The starting design is a nanobody that rests all three CDR loops on a chagasin domain-containing protein (proteinase inhibitor family I42) from Methylocystis.

Target: MVREMAIAALLLASPALADETLRLRPGASTTLRLSETPSTGYTWRLDTAASAGLDHLQIVDGGHQRGKNLPGAPGQRLWTLRARTPGTATIRFAYQRPWEPDPVETRAVVVEISP

Starting nanobody: QVQLQESGGGLVQPGSSLRLSCAASGFNFDGFSMHWVRQAPGKGPEWVSIISDDGGITNYATSVKGRFSISRDNPSKTLYLQMNSLRPEDSAVYYCARLSALYSGPYYKGLNFDYRGQGTQVTVSS

Co-folded model of the target and the binder:
């Protein structure tokens, strides 16, 4: 009869809910790109309360990068991720207008860090 | 290094107008939404306005809507706030700010600014 942290093991099944999984070694960096159209007021934000394992990463918001020179074309929000220590991070992003309480879209990115 | 420098404040009478400016450097200004916040003595910070990175979307706090207008000039890396019909309750230090990409909880109440300038004083008195 066991009442262990089986709930924690169910949270580790979060990779089955991920929109993307990245695999990095400690010290490696990558750029994550999320499509956005900020002229609509929406932009990608990182939701720290919904995320887990962020202490395994160094995360830098690089801002919006425009795509092609077409009127109204979407660009990308750039996120530089640097792996610090072995483990798993689940980064949850929200696509949201800053003055509105709820996002219209969310994304989960799992980062697996192993030697 | 990210730097923001506000200017254009002053002492004015009620009903007057002022235009605030914010010079930005050290980051890709045209890739970030920008904000004005203000802080009166003895009060916490109050969000005033937002403008999207390309200037296409703006919004305002209810207390200033219809009187204040935010704008930006991306080639010169400058943010503006036109303040019309000023009232004594608009007296505050005004800051331009870039929001933190990392947040917790409702955006409006959980505003975390990762960079702001030293501010410019606006005083409205008769």
């Amino acid at each position: 009869m066991v009442r262990e942290m089986a709930i924690a093991a169910l949270l580790l099944a979060s990779p089955a809910l991920a929109d993307e999984t990245l695999r990095l070694r400690p010290g490696a960096s990558t750029t994550l790109r999320l499509s956005e159209t900020p002229s609509t007021g929406y932009t990608w934000r990182l939701d720290t309360a919904a995320s887990a394992g962020l202490d395994h990463l160094q995360i830098v918001d690089g801002g919006h990068q425009r795509g092609k020179n077409l009127p109204g074309a979407p660009g990308q929000r750039l996120w530089t991720l640097r792996a610090r220590t072995p483990g798993t991070a689940t980064i949850r992003f929200a696509y949201q207008r800053p003055w509105e309480p709820d996002p219209v879209e969310t994304r989960a990115v799992v980062v697996e860090i192993s030697p | 290094q990210v730097q923001l420098q506000e200017s254009g404040g002053g002492l004015v009478q009620p009903g007057s107008s002022l235009r605030l400016s914010c010079a930005a450097s050290g980051f890709n200004f045209d890739g970030f939404s920008m904000h004005w916040v203000r802080q009166a003595p003895g009060k916490g910070p109050e969000w005033v306005s937002i403008i999207s990175d390309d200037g296409g979307i703006t919004n305002y706090a209810t207390s200033v809507k219809g009187r204040f207008s935010i704008s930006r000039d991306n080639p010169s890396k400058t943010l503006y706030l036109q303040m019309n019909s000023l009232r004594p309750e608009d007296s505050a230090v005004y800051y331009c700010a870039r929001l933190s990409a990392l947040y917790s909880g409702p955006y409006y109440k959980g505003l975390n600014f990762d960079y702001r300038g030293q501010g410019t004083q606006v005083t409205v008195s008769s």

Numbering is sequential along each chain, with no antibody scheme. CDR1 lies along target residues Asp61 to His64, CDR2 covers target Pro38 to Gly41 plus Pro98 and Trp99, and CDR3 makes backbone hydrogen bonds with target Leu46 and Thr48. All structures and binding changes here are computed predictions, not experimental observations. Each variant is built on and compared with the template, the best design so far.

## Variant 1

What does Phe32Gln/Tyr107Ile do to the starting design?

Predicted affinity falls. In the template, Phe32 lies against target Asp61, Gly62 and Gly63, and Tyr107 against target Arg45 and Pro98. The variant cannot be placed reliably, but losing either flat aromatic ring could cost packing.

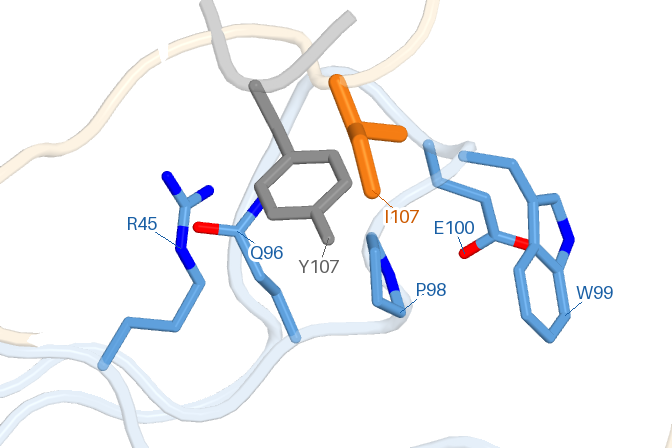
Tyr107Ile near target Arg45, Pro98 and Trp99, with the old side chain gray, the new one orange and target residues blue. Here and below, any dashes link polar atoms that lie close in one sampled model; the discussion ignores those that don't recur across predictions.

## Variant 2

How does Asn28Gln/Asp53Asn/Asp54Asn fare?

It is predicted to be very damaging. Binder Asn28 normally hydrogen-bonds to the target's Gly62 backbone, while Asp53 meets target Pro38 and Asp54 grazes target Ser39. With no dependable structure, the longer amide and the lost charges both remain suspects.

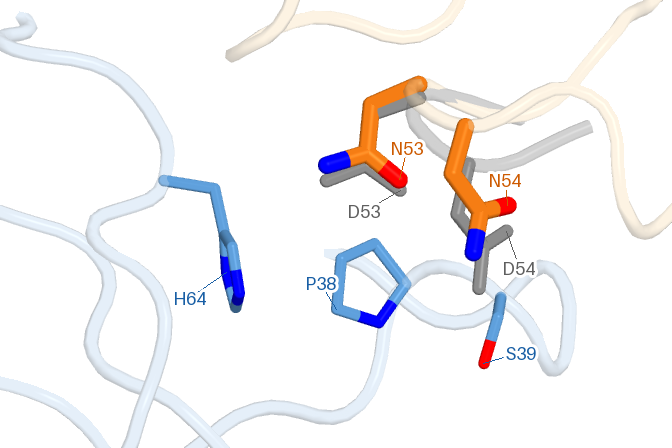
Asp53Asn/Asp54Asn near target Pro38, Ser39 and His64.

## Variant 3

What follows from Ile50Gln alone?

Predicted binding is greatly reduced, and no convincing pose emerges. Ile50 sits against target Pro98 and Trp99, whose largely nonpolar rings probably suit a hydrocarbon better than an amide that needs hydrogen-bond partners.

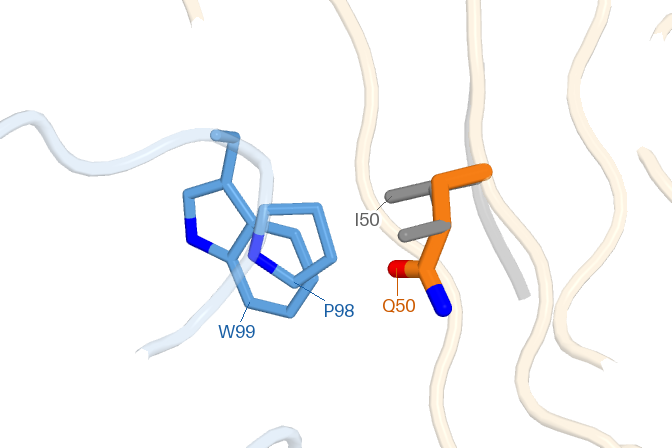
Ile50Gln beside target Pro98 and Trp99.

## Variant 4

Does Gly31Leu/Tyr103Asn/Ser104Asp help or hurt?

The variant is far less likely to bind, by the model, and its placement is uncertain. In the template, Gly31 pairs its backbone with target His64, Tyr103 covers target Arg45 and bonds to the Leu46 and Thr48 backbone, and Ser104 makes little contact. Added bulk, a lost ring or a new charge could each be responsible.

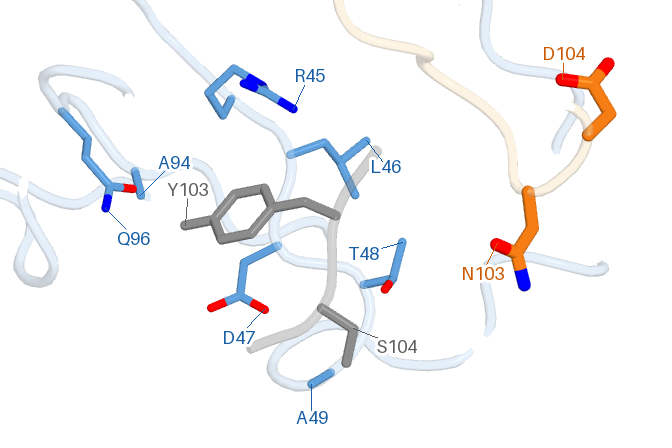
Tyr103Asn/Ser104Asp laid onto the template's pose, near target Arg45 to Ala49.

## Variant 5

What about Asp54Ser/Tyr103Arg/Ser104Tyr?

The combination is computed to be unfavorable. Of the replaced residues, only Tyr103 has substantial contacts, and an arginine there might repel target Arg45. No reliable pose is available to check this.

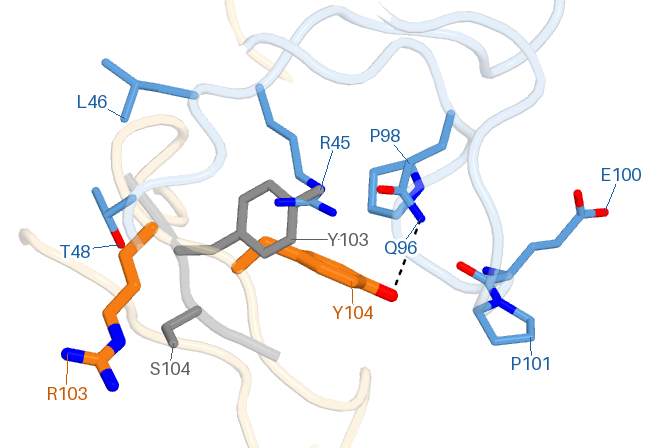
Tyr103Arg/Ser104Tyr near target Arg45, Leu46 and Thr48.

## Variant 6

What is the effect of Ile57Thr?

Predicted affinity rises, and this becomes the template. Ile57 only presses against target Ser39, Thr40, Gly41 and Trp99. Threonine, also branched but carrying a hydroxyl, keeps most of that packing and adds hydrogen bonds to the Ser39 and Gly41 backbone, which likely explains the gain.

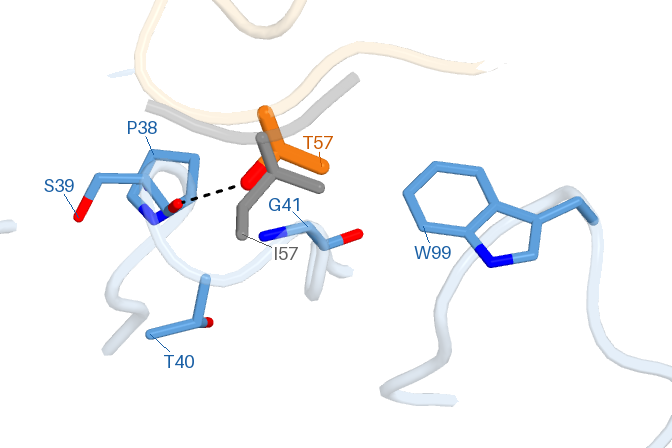
Ile57Thr beside target Ser39, Thr40, Gly41 and Trp99.

## Variant 7

How does the new template respond to Asp53Ser?

Predicted binding is essentially unchanged, and the mutation is not kept. Asp53 contacts target Pro38 and, in this template, forms a salt bridge with target Arg66, whereas serine merely brushes target Pro38 and His64. Binder Asp30 also loses its hydrogen bond and salt bridge to Arg66, suggesting that these charge pairs bring little net benefit.

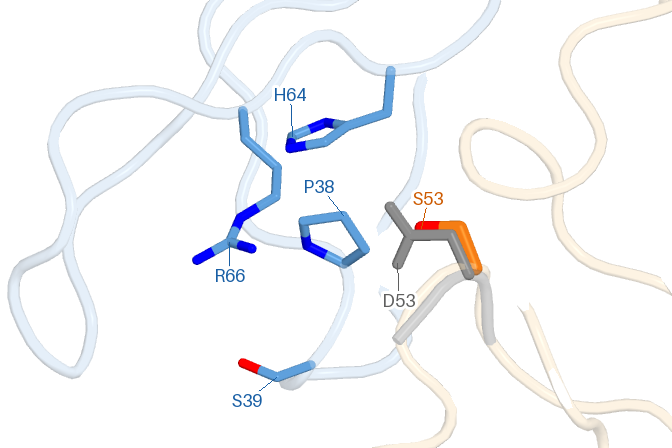
Asp53Ser near target Pro38, His64 and Arg66.

## Variant 8

What happens with Ala101Pro/Leu102Ile/Leu111Gly in CDR3?

Predicted binding is greatly improved, and all three mutations join the template. The pose shifts: where Ala101 bonds to the target's Leu46 backbone, Pro101 bonds to that of Asp61. Binder Tyr103 leaves target Arg45 and trades its backbone bonds with Leu46 and Thr48 for one with target Ile59.

Leu102's packing against target Leu46 and Thr48 gives way to Ile102's faint contact with Gln58 and Ile59, and binder position 111 has no lasting contact either way. Proline may stiffen the loop in a shape that fits this other strand, but no mutation can be credited alone.

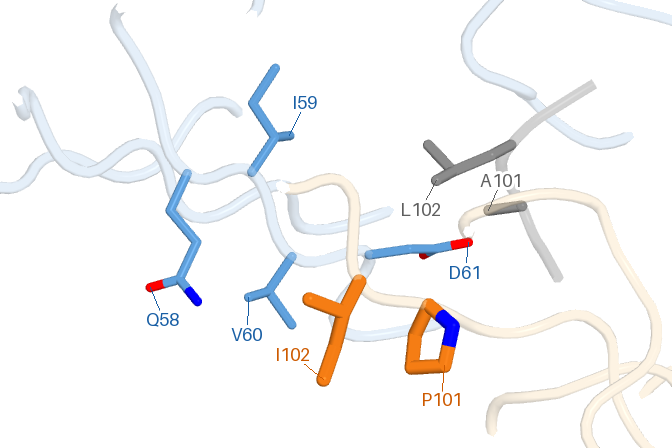
Ala101Pro/Leu102Ile along target Gln58 to Asp61, with the old binder laid onto the new pose.

## Variant 9

In this arrangement, what does Tyr103Asp do?

Predicted affinity falls sharply. Tyr103 nestles among target Leu46, Thr48, Ile59 and Trp79, a mostly hydrophobic patch that a short, charged side chain probably cannot fill. Aspartate makes only a backbone hydrogen bond to Thr48, and as the binder shifts, its backbone bonds with target Ile59 and Asp61 disappear.

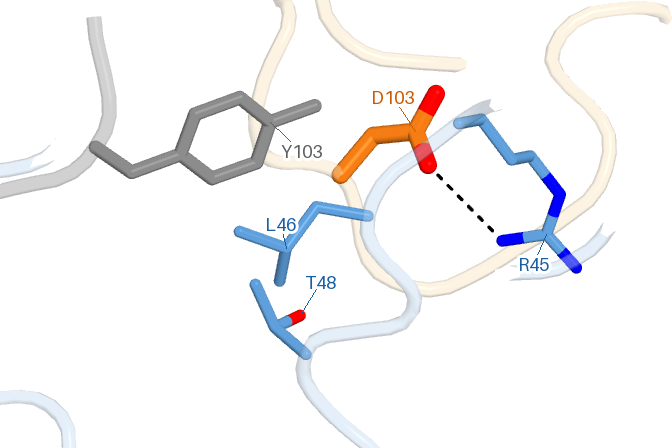
Tyr103Asp near target Arg45, Leu46 and Thr48, with the old binder laid onto the new pose.

## Variant 10

How does Gly31Leu/Pro101Phe/Tyr103Asn compare?

It is computed to be highly unfavorable. Leu31 keeps the backbone bond with target His64, but the binder sits differently: Phe101 meets target Arg45 and Leu46, and Asn103 bonds to target Asp47 and Ala49. These contacts apparently cannot replace the tyrosine's packing and the pairing with target Ile59 and Asp61.

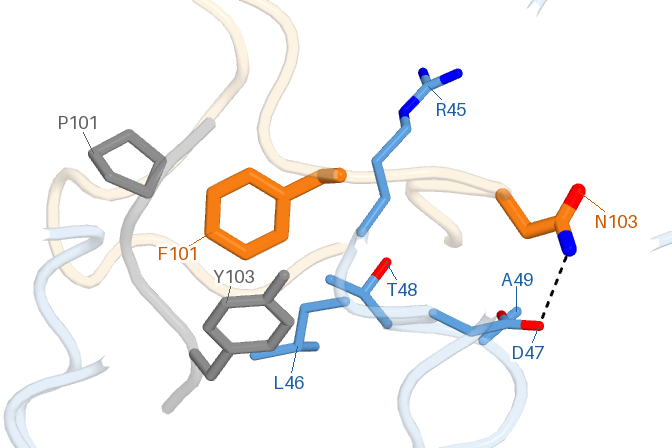
Pro101Phe/Tyr103Asn along target Arg45 to Ala49, with the old binder laid onto the new pose.

## Variant 11

What comes of Gly105Asn/Tyr108Phe?

The pair is predicted to be tolerated, with no clear gain, so the template stays. Asn105 rests on target Asp55, which glycine only skims, and the ring at binder position 108 moves from target Thr48 to Leu54. The effects may be small or may cancel.

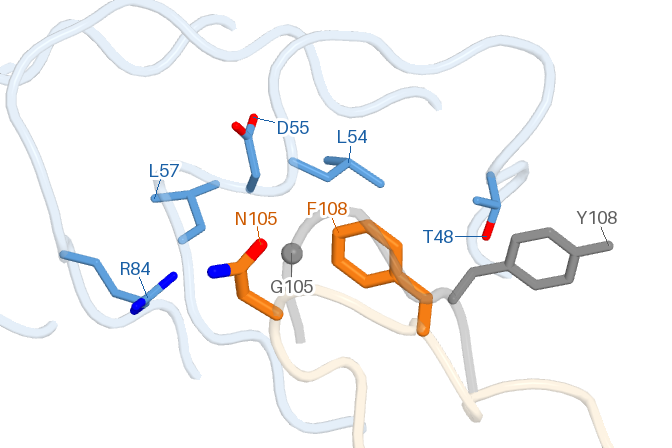
Gly105Asn/Tyr108Phe near target Thr48, Leu54 and Asp55.

## Variant 12

Where does Gly31Gln/Thr57Tyr lead?

By the model, the binder is much less likely to bind, and its position is unresolved. Tyrosine is probably too long to reproduce Thr57's hydrogen bonds to target Ser39 and Gly41, though replacing the binder's flexible Gly31 may also contribute.

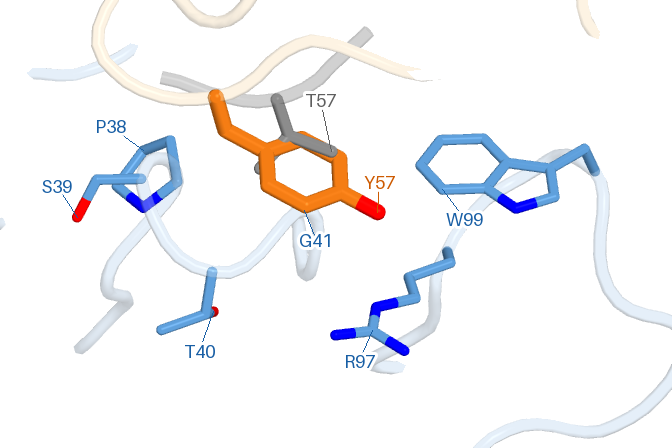
Thr57Tyr near target Ser39, Gly41 and Trp99.

## Variant 13

What does Phe32Asn/Ser104Thr change?

Predicted binding is severely reduced. Asn32 hydrogen-bonds to target Arg77 but gives up the ring's packing on Asp61 to Gly63, and in the shifted pose binder Thr57 loses its bond to target Gly41. Ser104 has little contact to lose, so the missing ring is the likelier cause, though it is not tested alone.

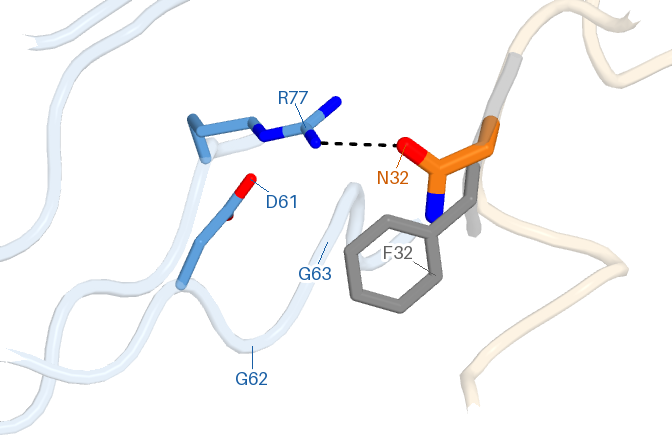
Phe32Asn near target Asp61, Gly62, Gly63 and Arg77.

## Variant 14

How does the template take Ser52Gly/Tyr103Gly?

These mutations are predicted to be strongly damaging. Gly103 has no side chain for the hydrophobic patch and makes just a backbone bond to target Thr48 as the pose moves. Ser52's light touch on target Pro38 also goes, but the parallel with Tyr103Asp points toward the lost ring.

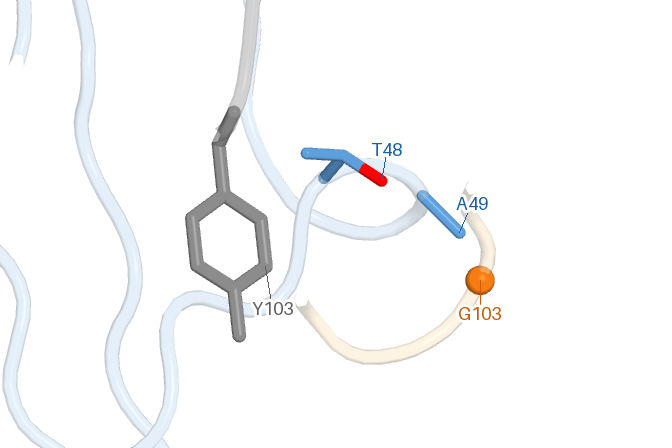
Tyr103Gly near target Thr48 and Ala49, with the old binder laid onto the new pose.

## Variant 15

What results from pairing Asp53Ser/Tyr108Phe?

The pair is predicted to be advantageous, and both are kept. Ser53 gives up the salt bridge with target Arg66 but removes a negative charge near target Glu36, and binder Ser52 settles onto target Pro38. Phe108 again exchanges target Thr48 for the more hydrophobic Leu54.

Both mutations appear earlier in neutral variants. However, Asp53 approaches Glu36 only with the shift in variant 8, so serine may now relieve a repulsion absent before. The phenylalanine could contribute too.

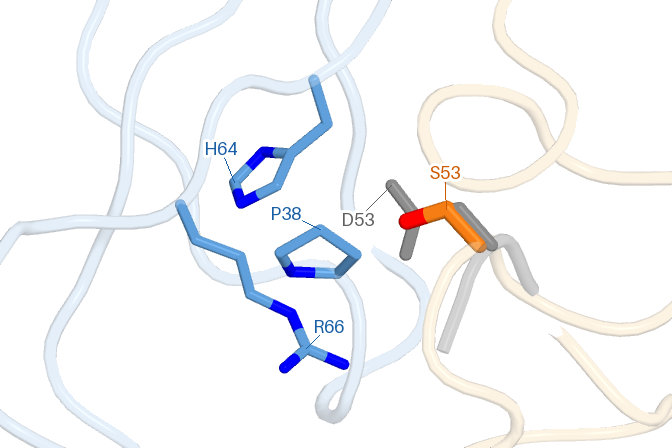
Asp53Ser beside target Pro38, His64 and Arg66.

## What this target wants

The best design carries Asp53Ser/Ile57Thr/Ala101Pro/Leu102Ile/Tyr108Phe/Leu111Gly. Its interface is modelled with confidence, and its predicted binding is greatly improved over the start.

Final nanobody: QVQLQESGGGLVQPGSSLRLSCAASGFNFDGFSMHWVRQAPGKGPEWVSIISSDGGTTNYATSVKGRFSISRDNPSKTLYLQMNSLRPEDSAVYYCARLSPIYSGPYFKGGNFDYRGQGTQVTVSS

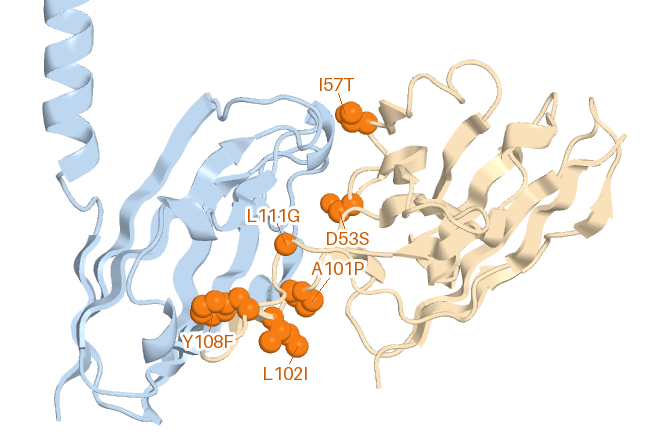
The final complex, with the target pale blue, the binder pale orange and side chains that differ from the start as orange spheres.

The predictions favor a CDR3 whose backbone at Pro101 and Tyr103 pairs with target Asp61 and Ile59, with the tyrosine ring covering the patch around target Leu46 and Trp79. In CDR2 they favor hydrophobic Ile50 against target Pro98 and Trp99, and a small hydroxyl-bearing residue at 57 for the target's Ser39 and Gly41 backbone.

With less certainty, since the mutations come in groups, they favor an aromatic ring at binder position 32, a small neutral residue at 53 together with phenylalanine at 108, and keeping Asn28 and Gly31, which bond to the target backbone. They argue against small or charged replacements for Tyr103, a polar amide at 50, and probably a bulky ring at 57.